Interviewer: The target is a protein-tyrosine-phosphatase from Stentor coeruleus.

Its sequence is: MANRFFENFSQVEKNLYIGDLLTSIDYNTLLKYNINFILVCGEELSCRYPQDFTYKHLPIKDTPSTPIDQYFDDAFKFISIGLKRGSVLVHCAQARSRSVSIILSYLMKSRQIKYSKALEILKKHHPQAEPNSGFHKQLLQYEREVVKSSSCMNSIF

The starting binder is: QKQSLEAIKGDFDLVAKLLREKLEEEPDSEAARSVKSRLLKLLIELDENKEEEGISDEELEQIYDIVGKDAPDVAEEARAEVAAEKAAQ

Predicted starting complex, target first:
């Protein structure tokens, strides 16, 4: 069973959360879960409470042609810093594709695991995770760039 | 940066539209009920805390109009719940 608090609000790992627009504008929920750092993954989305939380805004469109991979390293840096100092919320509008893809890129690099394993881990907590087709392809390319793997592993699959 | 009234209106407009879409697809789905319940909670909290949010009565009515356009039951229920809460005080 995923550790879900609302339809699209889940804990991915200690101090790391994924959420939707409703989560991001719910001030009392943000305080209840001690959210300190908020990564906003959507061009249509805003930083609702800038005096209370530390924000980074990634203006990502949810389309297969969007080069989401240009944001992966900035996201990694923000999430990594945030987790050292408190709790991090990564969100988009529906917590299905954009924020999911950013979380997956983080898990792949931080844990040195393949995309398929990162997605498996995330779906245990957040079963609606479903990157769009373009994001899927970009995450596979990112895996080749940041996950140290043997050529043997690539030959098996 | 201070959140503007237009950003607040945009947030509620987006959620109300998402609720309408879910209701059109599956009127009695668990997902639609969840979004409705969460939107209702947030609208009630905004109404009850409008002074802390720096929102005038006129601006609040604009937000109710935006929600009511795509989610009229939520707007009606929020008004009823806020009114009931005031009467119980």
């Amino acid at each position: 069973m995923a550790n879900r608090f609302f339809e699209n609000f889940s804990q991915v790992e200690k101090n790391l959360y994924i959420g939707d627009l409703l989560t991001s504008i719910d001030y009392n929920t943000l305080l209840k879960y001690n959210i300190n750092f908020i990564l906003v993954c959507g061009e249509e989305l805003s930083c609702r409470y800038p005096q209370d939380f530390t924000y980074k805004h990634l203006p990502i469109k949810d389309t297969p042609s969007t080069p989401i991979d240009q944001y992966f390293d900035d996201a990694f840096k923000f999430i990594s810093i945030g987790l050292k100092r408190g709790s991090v919320l990564v969100h988009c509008a529906q917590a299905r594709s954009r924020s999911v893809s950013i979380i997956l890129s983080y898990l792949m690099k931080s844990r040195q695991i393949k995309y398929s394993k990162a997605l498996e881990i995330l779906k245990k907590h957040h079963p609606q995770a479903e990157p769009n087709s373009g994001f899927h392809k970009q995450l596979l390319q990112y895996e080749r760039e940041v996950v140290k793997s043997s050529s043997c592993m690539n030959s098996i699959f | 940066q201070k959140q503007s009234l237009e950003a607040i209106k945009g947030d509620f407009d987006l959620v109300a539209k998402l609720l309408r879409e879910k209701l059109e697809e599956e009127p009695d789905s668990e997902a639609a009920r969840s979004v409705k319940s969460r939107l209702l909670k947030l609208l009630i909290e905004l109404d009850e805390n409008k002074e802390e949010e720096g929102i005038s009565d006129e601006e609040l009515e604009q937000i109710y109009d935006i929600v009511g356009k795509d989610a009229p039951d939520v707007a009606e229920e929020a008004r009823a719940e806020v009114a009931a809460e005031k009467a119980a005080q």

Designer: Every structure and binding outcome we discuss is a computational prediction, with nothing measured.

Interviewer: How would binding shift if the binder took on Asp11Ser+Leu14Phe?

Designer: It would likely weaken sharply. In the binder's first helix, Asp11 touches target Ile25 and forms a salt bridge with Arg48, while Leu14 rests against target Leu21 and Glu44. The mutant has no reliable placement. Either the lost charge or the bulky ring could be responsible, and the starting design remains our reference.

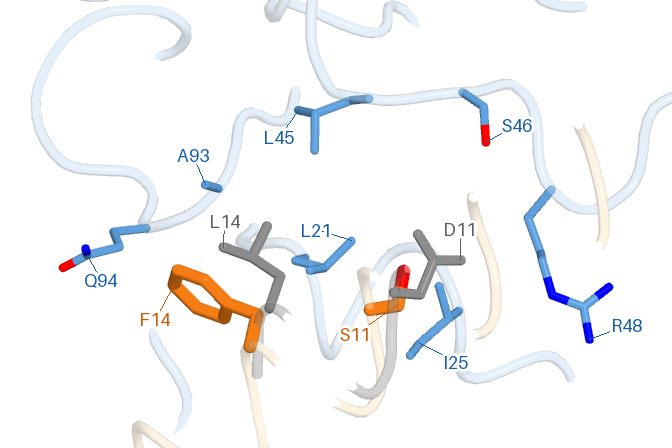
Asp11Ser+Leu14Phe near target Leu21, Ile25 and Arg48, with old side chains gray, new ones orange and target residues blue. Only one of the repeated predictions is pictured each time, with dashes for its possible hydrogen bonds; some don't hold up in repeat predictions, and the text doesn't count them.

Interviewer: After Gln1Leu+Leu14Phe, how well does it bind?

Designer: Probably far less well than before. Binder Gln1, in the opening loop, has no lasting target contact, so suspicion falls on replacing Leu14 beside target Leu21 and Glu44. The mutant's position is too uncertain to reveal new contacts.

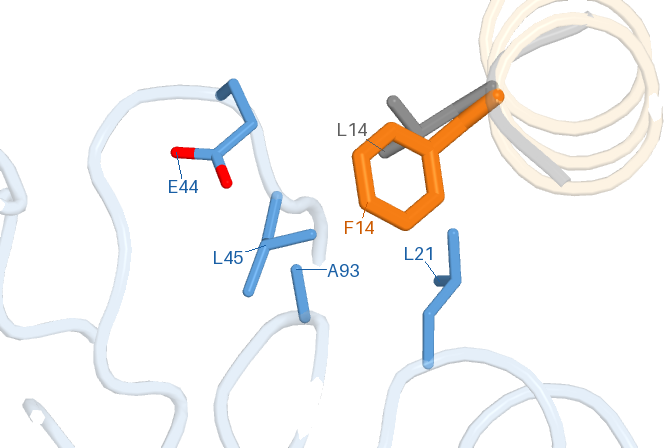
Leu14Phe overlaid on the reference pose, near target Leu21, Glu44, Leu45 and Ala93.

Interviewer: Can you tell me whether Ser34Thr+Arg38Leu damages the interface?

Designer: Yes, binding likely suffers badly. In the binder's second helix, Ser34 only grazes target Glu7, but Arg38 forms a salt bridge with target Asp20, hydrogen-bonds to Thr23 and lies against Leu22. Leucine can make neither polar interaction, which may explain why no convincing complex emerges.

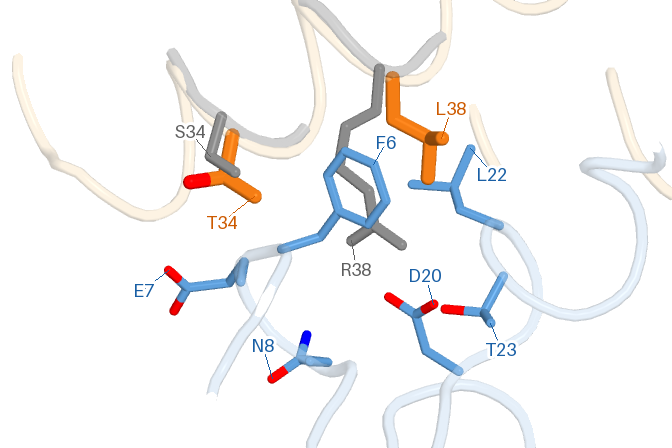
Ser34Thr+Arg38Leu overlaid on the reference pose, near target Glu7, Asp20, Leu22 and Thr23.

Interviewer: Can the Ala7Glu+Leu14Phe mutant out-bind the reference?

Designer: No, it is predicted to fall far short, with no dependable placement. Binder Ala7, in the first helix, only brushes target Ser46. Every mutant carrying Phe14 has fared badly, suggesting the ring fits poorly beside target Leu21, although none isolates that swap.

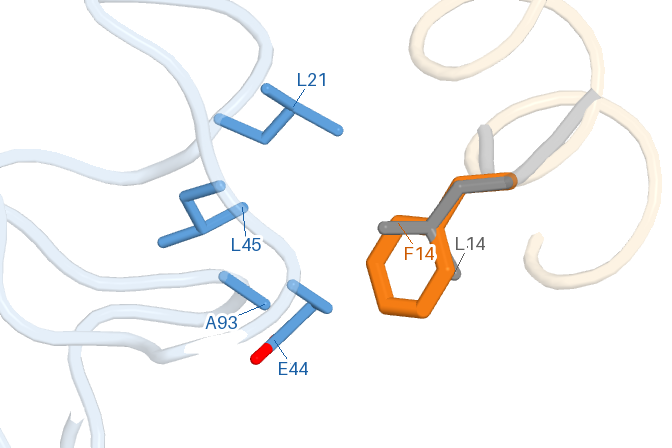
Leu14Phe superimposed on the reference pose, beside target Leu21 and Glu44.

Interviewer: How would binding shift with Leu39Phe?

Designer: It would probably strengthen. Leu39, in the binder's second helix, hardly reaches target Leu22, whereas phenylalanine settles against it. Binder Phe12 also gains contact with target Ile25. The larger side chain seems to fill a gap over hydrophobic surface. This mutant becomes the reference.

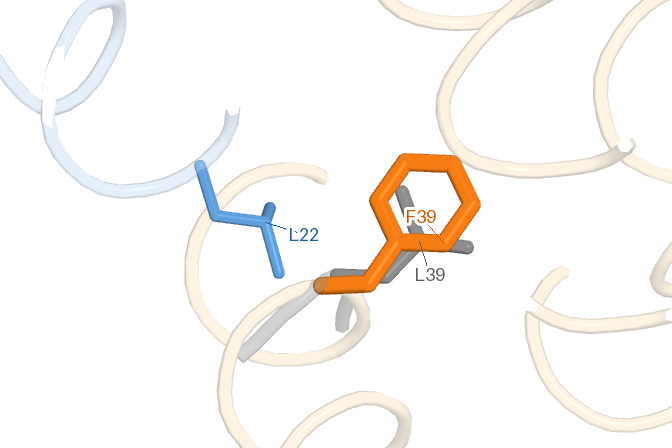
Leu39Phe beside target Leu22.

Interviewer: After Leu18Tyr+Arg38Gln, how well does it bind?

Designer: Probably less well than before. In the first helix, binder Tyr18 keeps leucine's contact with target Gln94 and adds a hydrogen bond to Asn8. Binder Lys41 also gains a salt bridge to target Asp26. But Gln38, though still against target Phe6 and Leu22, loses arginine's bridge to Asp20 and its hydrogen bonds to Thr23 and the Glu7 backbone. Those losses appear to outweigh the gains.

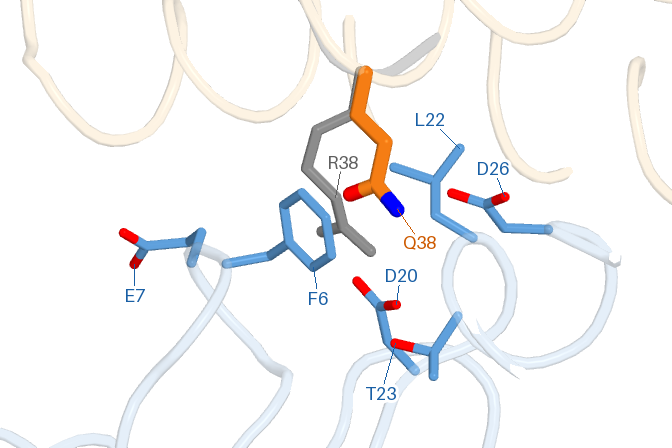
Arg38Gln among target Phe6, Glu7, Asp20, Leu22 and Thr23.

Interviewer: Does Arg38Gln+Phe39Leu damage the interface?

Designer: Yes, binding likely suffers greatly. The mutant gives up both the charge facing target Asp20 and the ring against Leu22, and no trustworthy arrangement emerges. Weakening neighbouring anchors plausibly leaves the second helix too little grip.

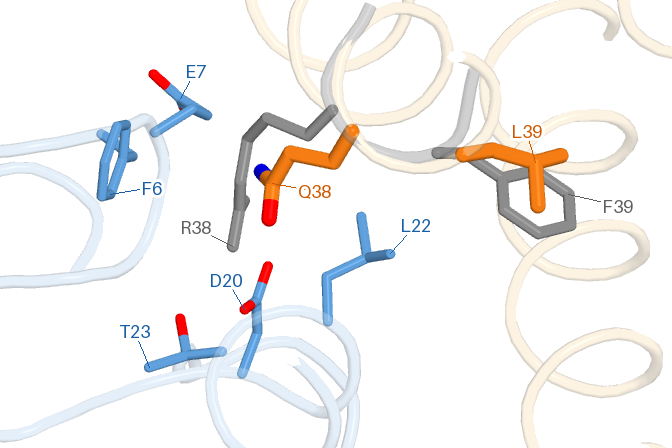
Arg38Gln+Phe39Leu overlaid on the reference pose, near target Asp20, Leu22 and Thr23.

Interviewer: Can Ala31Gly out-bind the reference?

Designer: No, a tie is expected. Ala31, in the binder's second helix, rests on target Glu7, which glycine only skims. That methyl group apparently contributes little, and the reference keeps alanine.

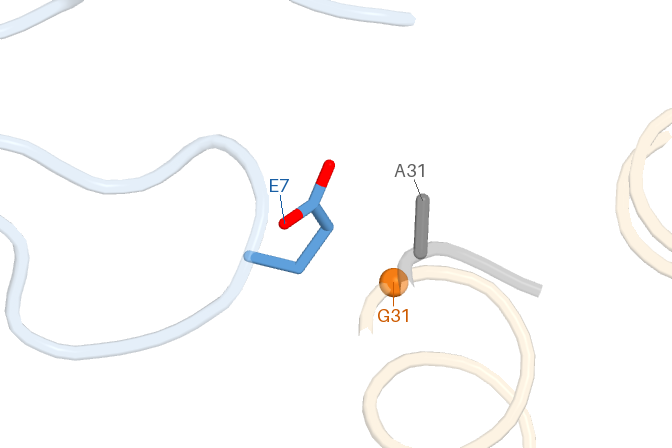
Ala31Gly beside target Glu7.

Interviewer: How would binding shift with Gln3Met+Asp11Tyr?

Designer: It would likely weaken drastically. Binder Gln3, in the loop, has no persistent contact in this reference, while Asp11 lies against target Ile25. A large ring may crowd that spot, but the mutant cannot be placed reliably, so the cause stays uncertain.

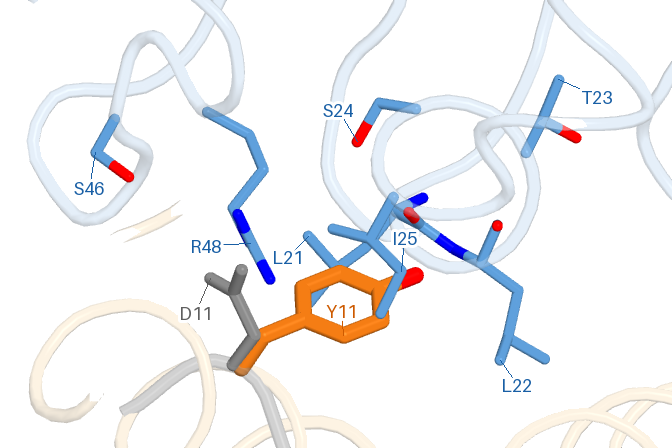
Asp11Tyr overlaid on the reference pose, near target Leu21, Ile25 and Arg48.

Interviewer: After Asp11Glu, how well does it bind?

Designer: Probably about as well as before. Binder Asp11 touches target Ile25 but lacks its Arg48 salt bridge in this reference. The longer glutamate keeps the Ile25 contact, leans on Arg48 and pairs with its charge. Those additions bring no clear predicted benefit, so Asp11 stays.

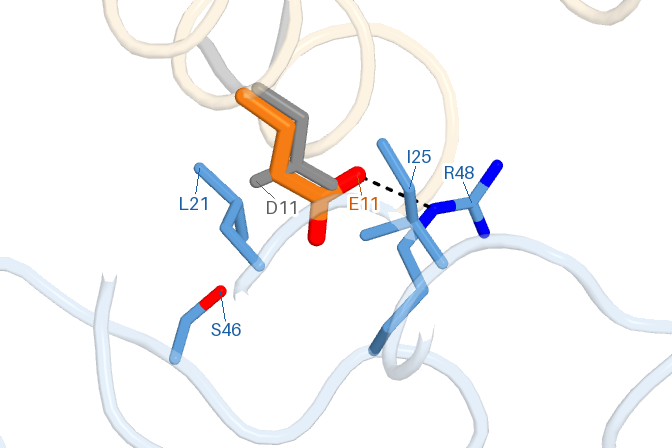
Asp11Glu near target Ile25 and Arg48.

Interviewer: Can you tell me whether Ile8Val+Arg38Lys harms the interface?

Designer: Yes, binding likely suffers. In the first helix, binder Val8 touches target Arg48 as isoleucine does. Binder Lys38 retains target Phe6, Leu22 and the Glu7 backbone hydrogen bond, but loses Asp20 and Thr23. Positive charge alone seems insufficient, perhaps because arginine's broad tip can engage several partners at once. The valine may also contribute.

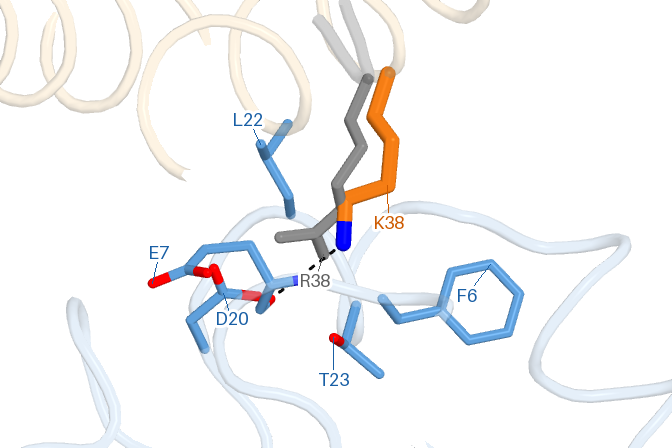
Arg38Lys among target Phe6, Glu7, Asp20, Leu22 and Thr23.

Interviewer: Can Ile8Trp out-bind the reference?

Designer: No, it probably ties. Both binder side chains lie against target Arg48, and the large ring finds no new partner. There appears to be room for bulk but no reward for it, so Ile8 stays.

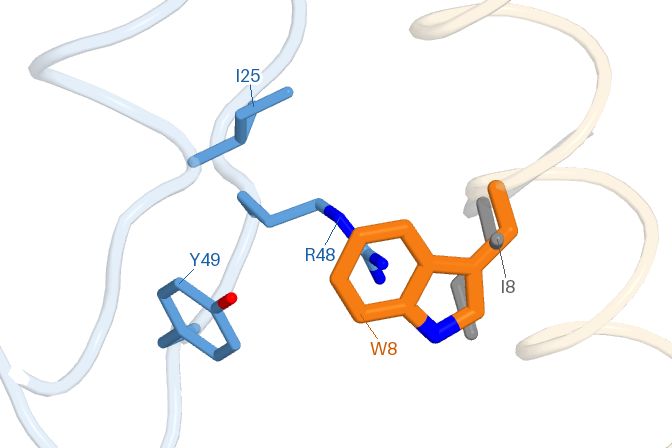
Ile8Trp near target Ile25, Arg48 and Tyr49.

Interviewer: How would binding shift with Lys22Val+Leu42Phe?

Designer: It would likely weaken. In the first helix, Val22 removes a positive charge near target Arg96 but makes no stable contact. In the second, Phe42 meets target Ile25 and Asp26 as leucine does. Binder Glu30 and Ser34 even gain contacts with target Phe6. The contacts don't explain this decline.

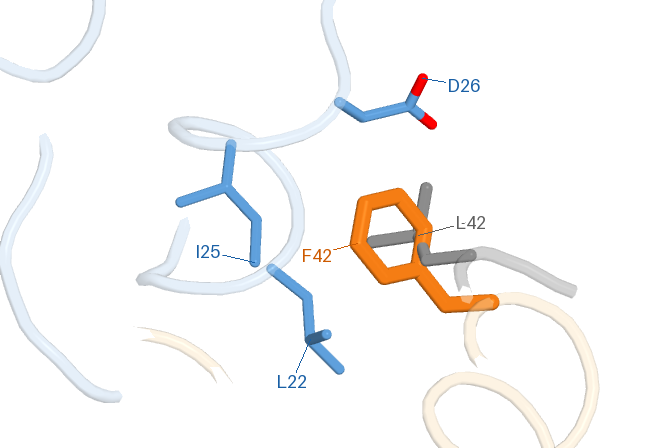
Leu42Phe near target Leu22, Ile25 and Asp26.

Interviewer: After Phe12Gln+Ser34Asp, how well does it bind?

Designer: Probably better than before. In the first helix, binder Gln12 gives up most of phenylalanine's contact with target Ile25. Binder Asp34 keeps serine's contact with target Glu7 and adds a hydrogen bond to its backbone. That bond may secure the second helix, though neither swap can take sole credit. Both enter the reference.

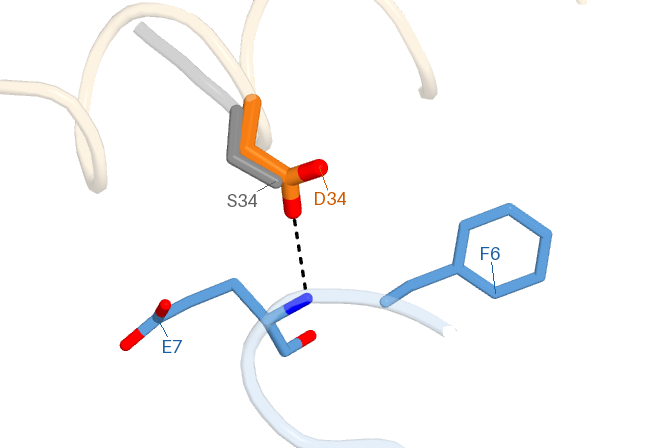
Ser34Asp beside target Phe6 and Glu7.

Interviewer: Does Leu14Ile+Lys69Ala damage the interface?

Designer: No, it likely benefits binding. Binder Leu14 touches target Leu21 in the reference, and Ile14 reaches Glu44 too. Binder Lys41 regains its salt bridge to target Asp26. Position 69, in the third helix, makes no consistent target contact either way. Isoleucine's branching may suit a spot where phenylalanine seems too large, but the swaps aren't separated. Both carry forward.

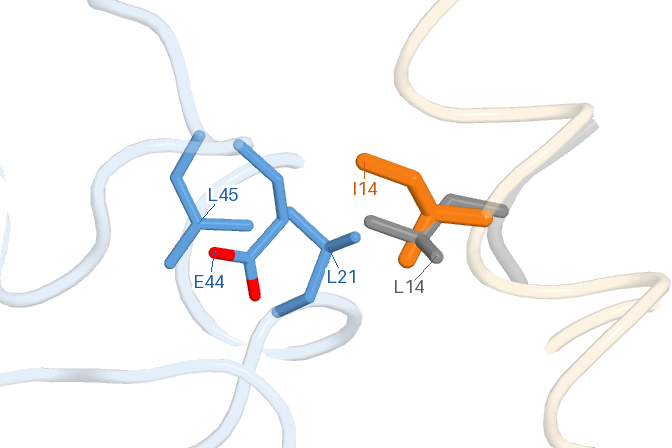
Leu14Ile near target Leu21, Glu44 and Leu45.

Interviewer: Can Arg38Gln alone out-bind this reference?

Designer: No, it is predicted to fall far short. Binder Gln38 still meets target Phe6 and Leu22 and adds a hydrogen bond to Asp26, but loses Asp20 and Thr23. Binder Asp34 also loses its hold on target Glu7. This isolates the arginine's importance and suggests it steadies neighbouring contacts too.

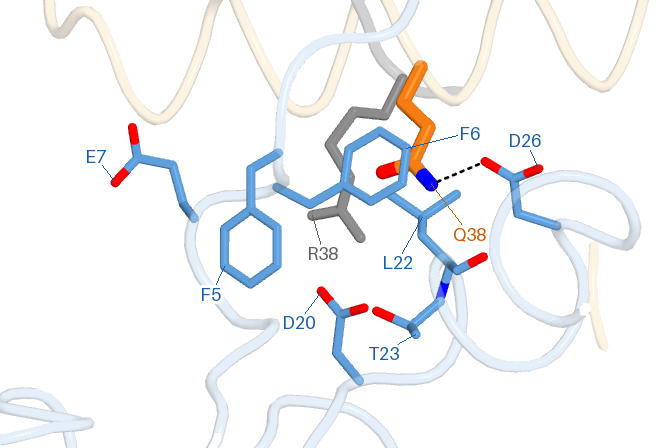
Arg38Gln among target Phe6, Glu7, Asp20, Leu22, Thr23 and Asp26.

Interviewer: How would binding shift with Val15Asn+Leu18Pro?

Designer: It would likely weaken severely. In the binder's first helix, Val15 covers target Leu21 and Leu22, and Leu18 meets target Gln94. Neither replacement holds a contact, and the binder sits differently. Polar asparagine probably suits that greasy patch poorly, while proline may disrupt the helix.

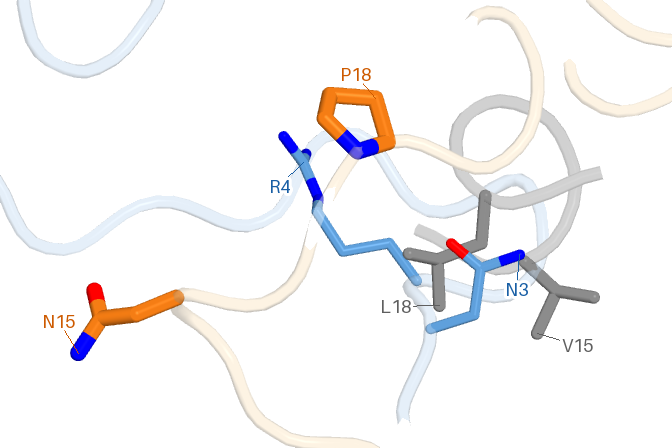
Val15Asn+Leu18Pro with the old binder overlaid on the new pose, near target Asn3 and Arg4.

Interviewer: Which design comes out best overall?

Designer: The one carrying Phe12Gln+Leu14Ile+Ser34Asp+Leu39Phe+Lys69Ala. It is predicted to bind far better than the start, with a confidently modelled interface.

Its sequence is: QKQSLEAIKGDQDIVAKLLREKLEEEPDSEAARDVKSRFLKLLIELDENKEEEGISDEELEQIYDIVGADAPDVAEEARAEVAAEKAAQ

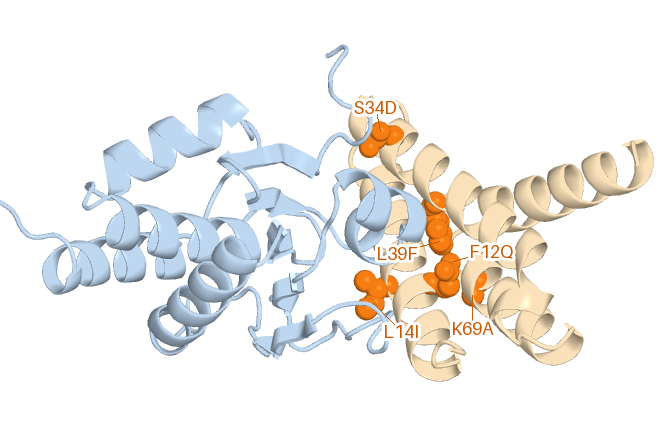
The final complex, with the target pale blue, the binder pale orange and side chains that differ from the start as orange spheres.

Interviewer: What does this target want from a binder?

Designer: The predictions most clearly favor arginine at binder position 38, engaging target Asp20 and Thr23 while lying against Phe6 and Leu22. Around it they favor hydrophobic cover: Phe39 on target Leu22, Ile14 and Val15 on target Leu21, Leu18 on target Gln94, and Leu42 on target Ile25. The best model also has binder Asp34 bonding to the target's Glu7 backbone, with binder Asp11 and Lys41 pairing with target Arg48 and Asp26 respectively.

They tolerate tryptophan at binder position 8, glutamate at 11 and glycine at 31, without gain. They disfavor replacing Arg38 and, on the less certain evidence of paired swaps, serine or tyrosine at 11, phenylalanine at 14 or 42, asparagine at 15 and proline at 18.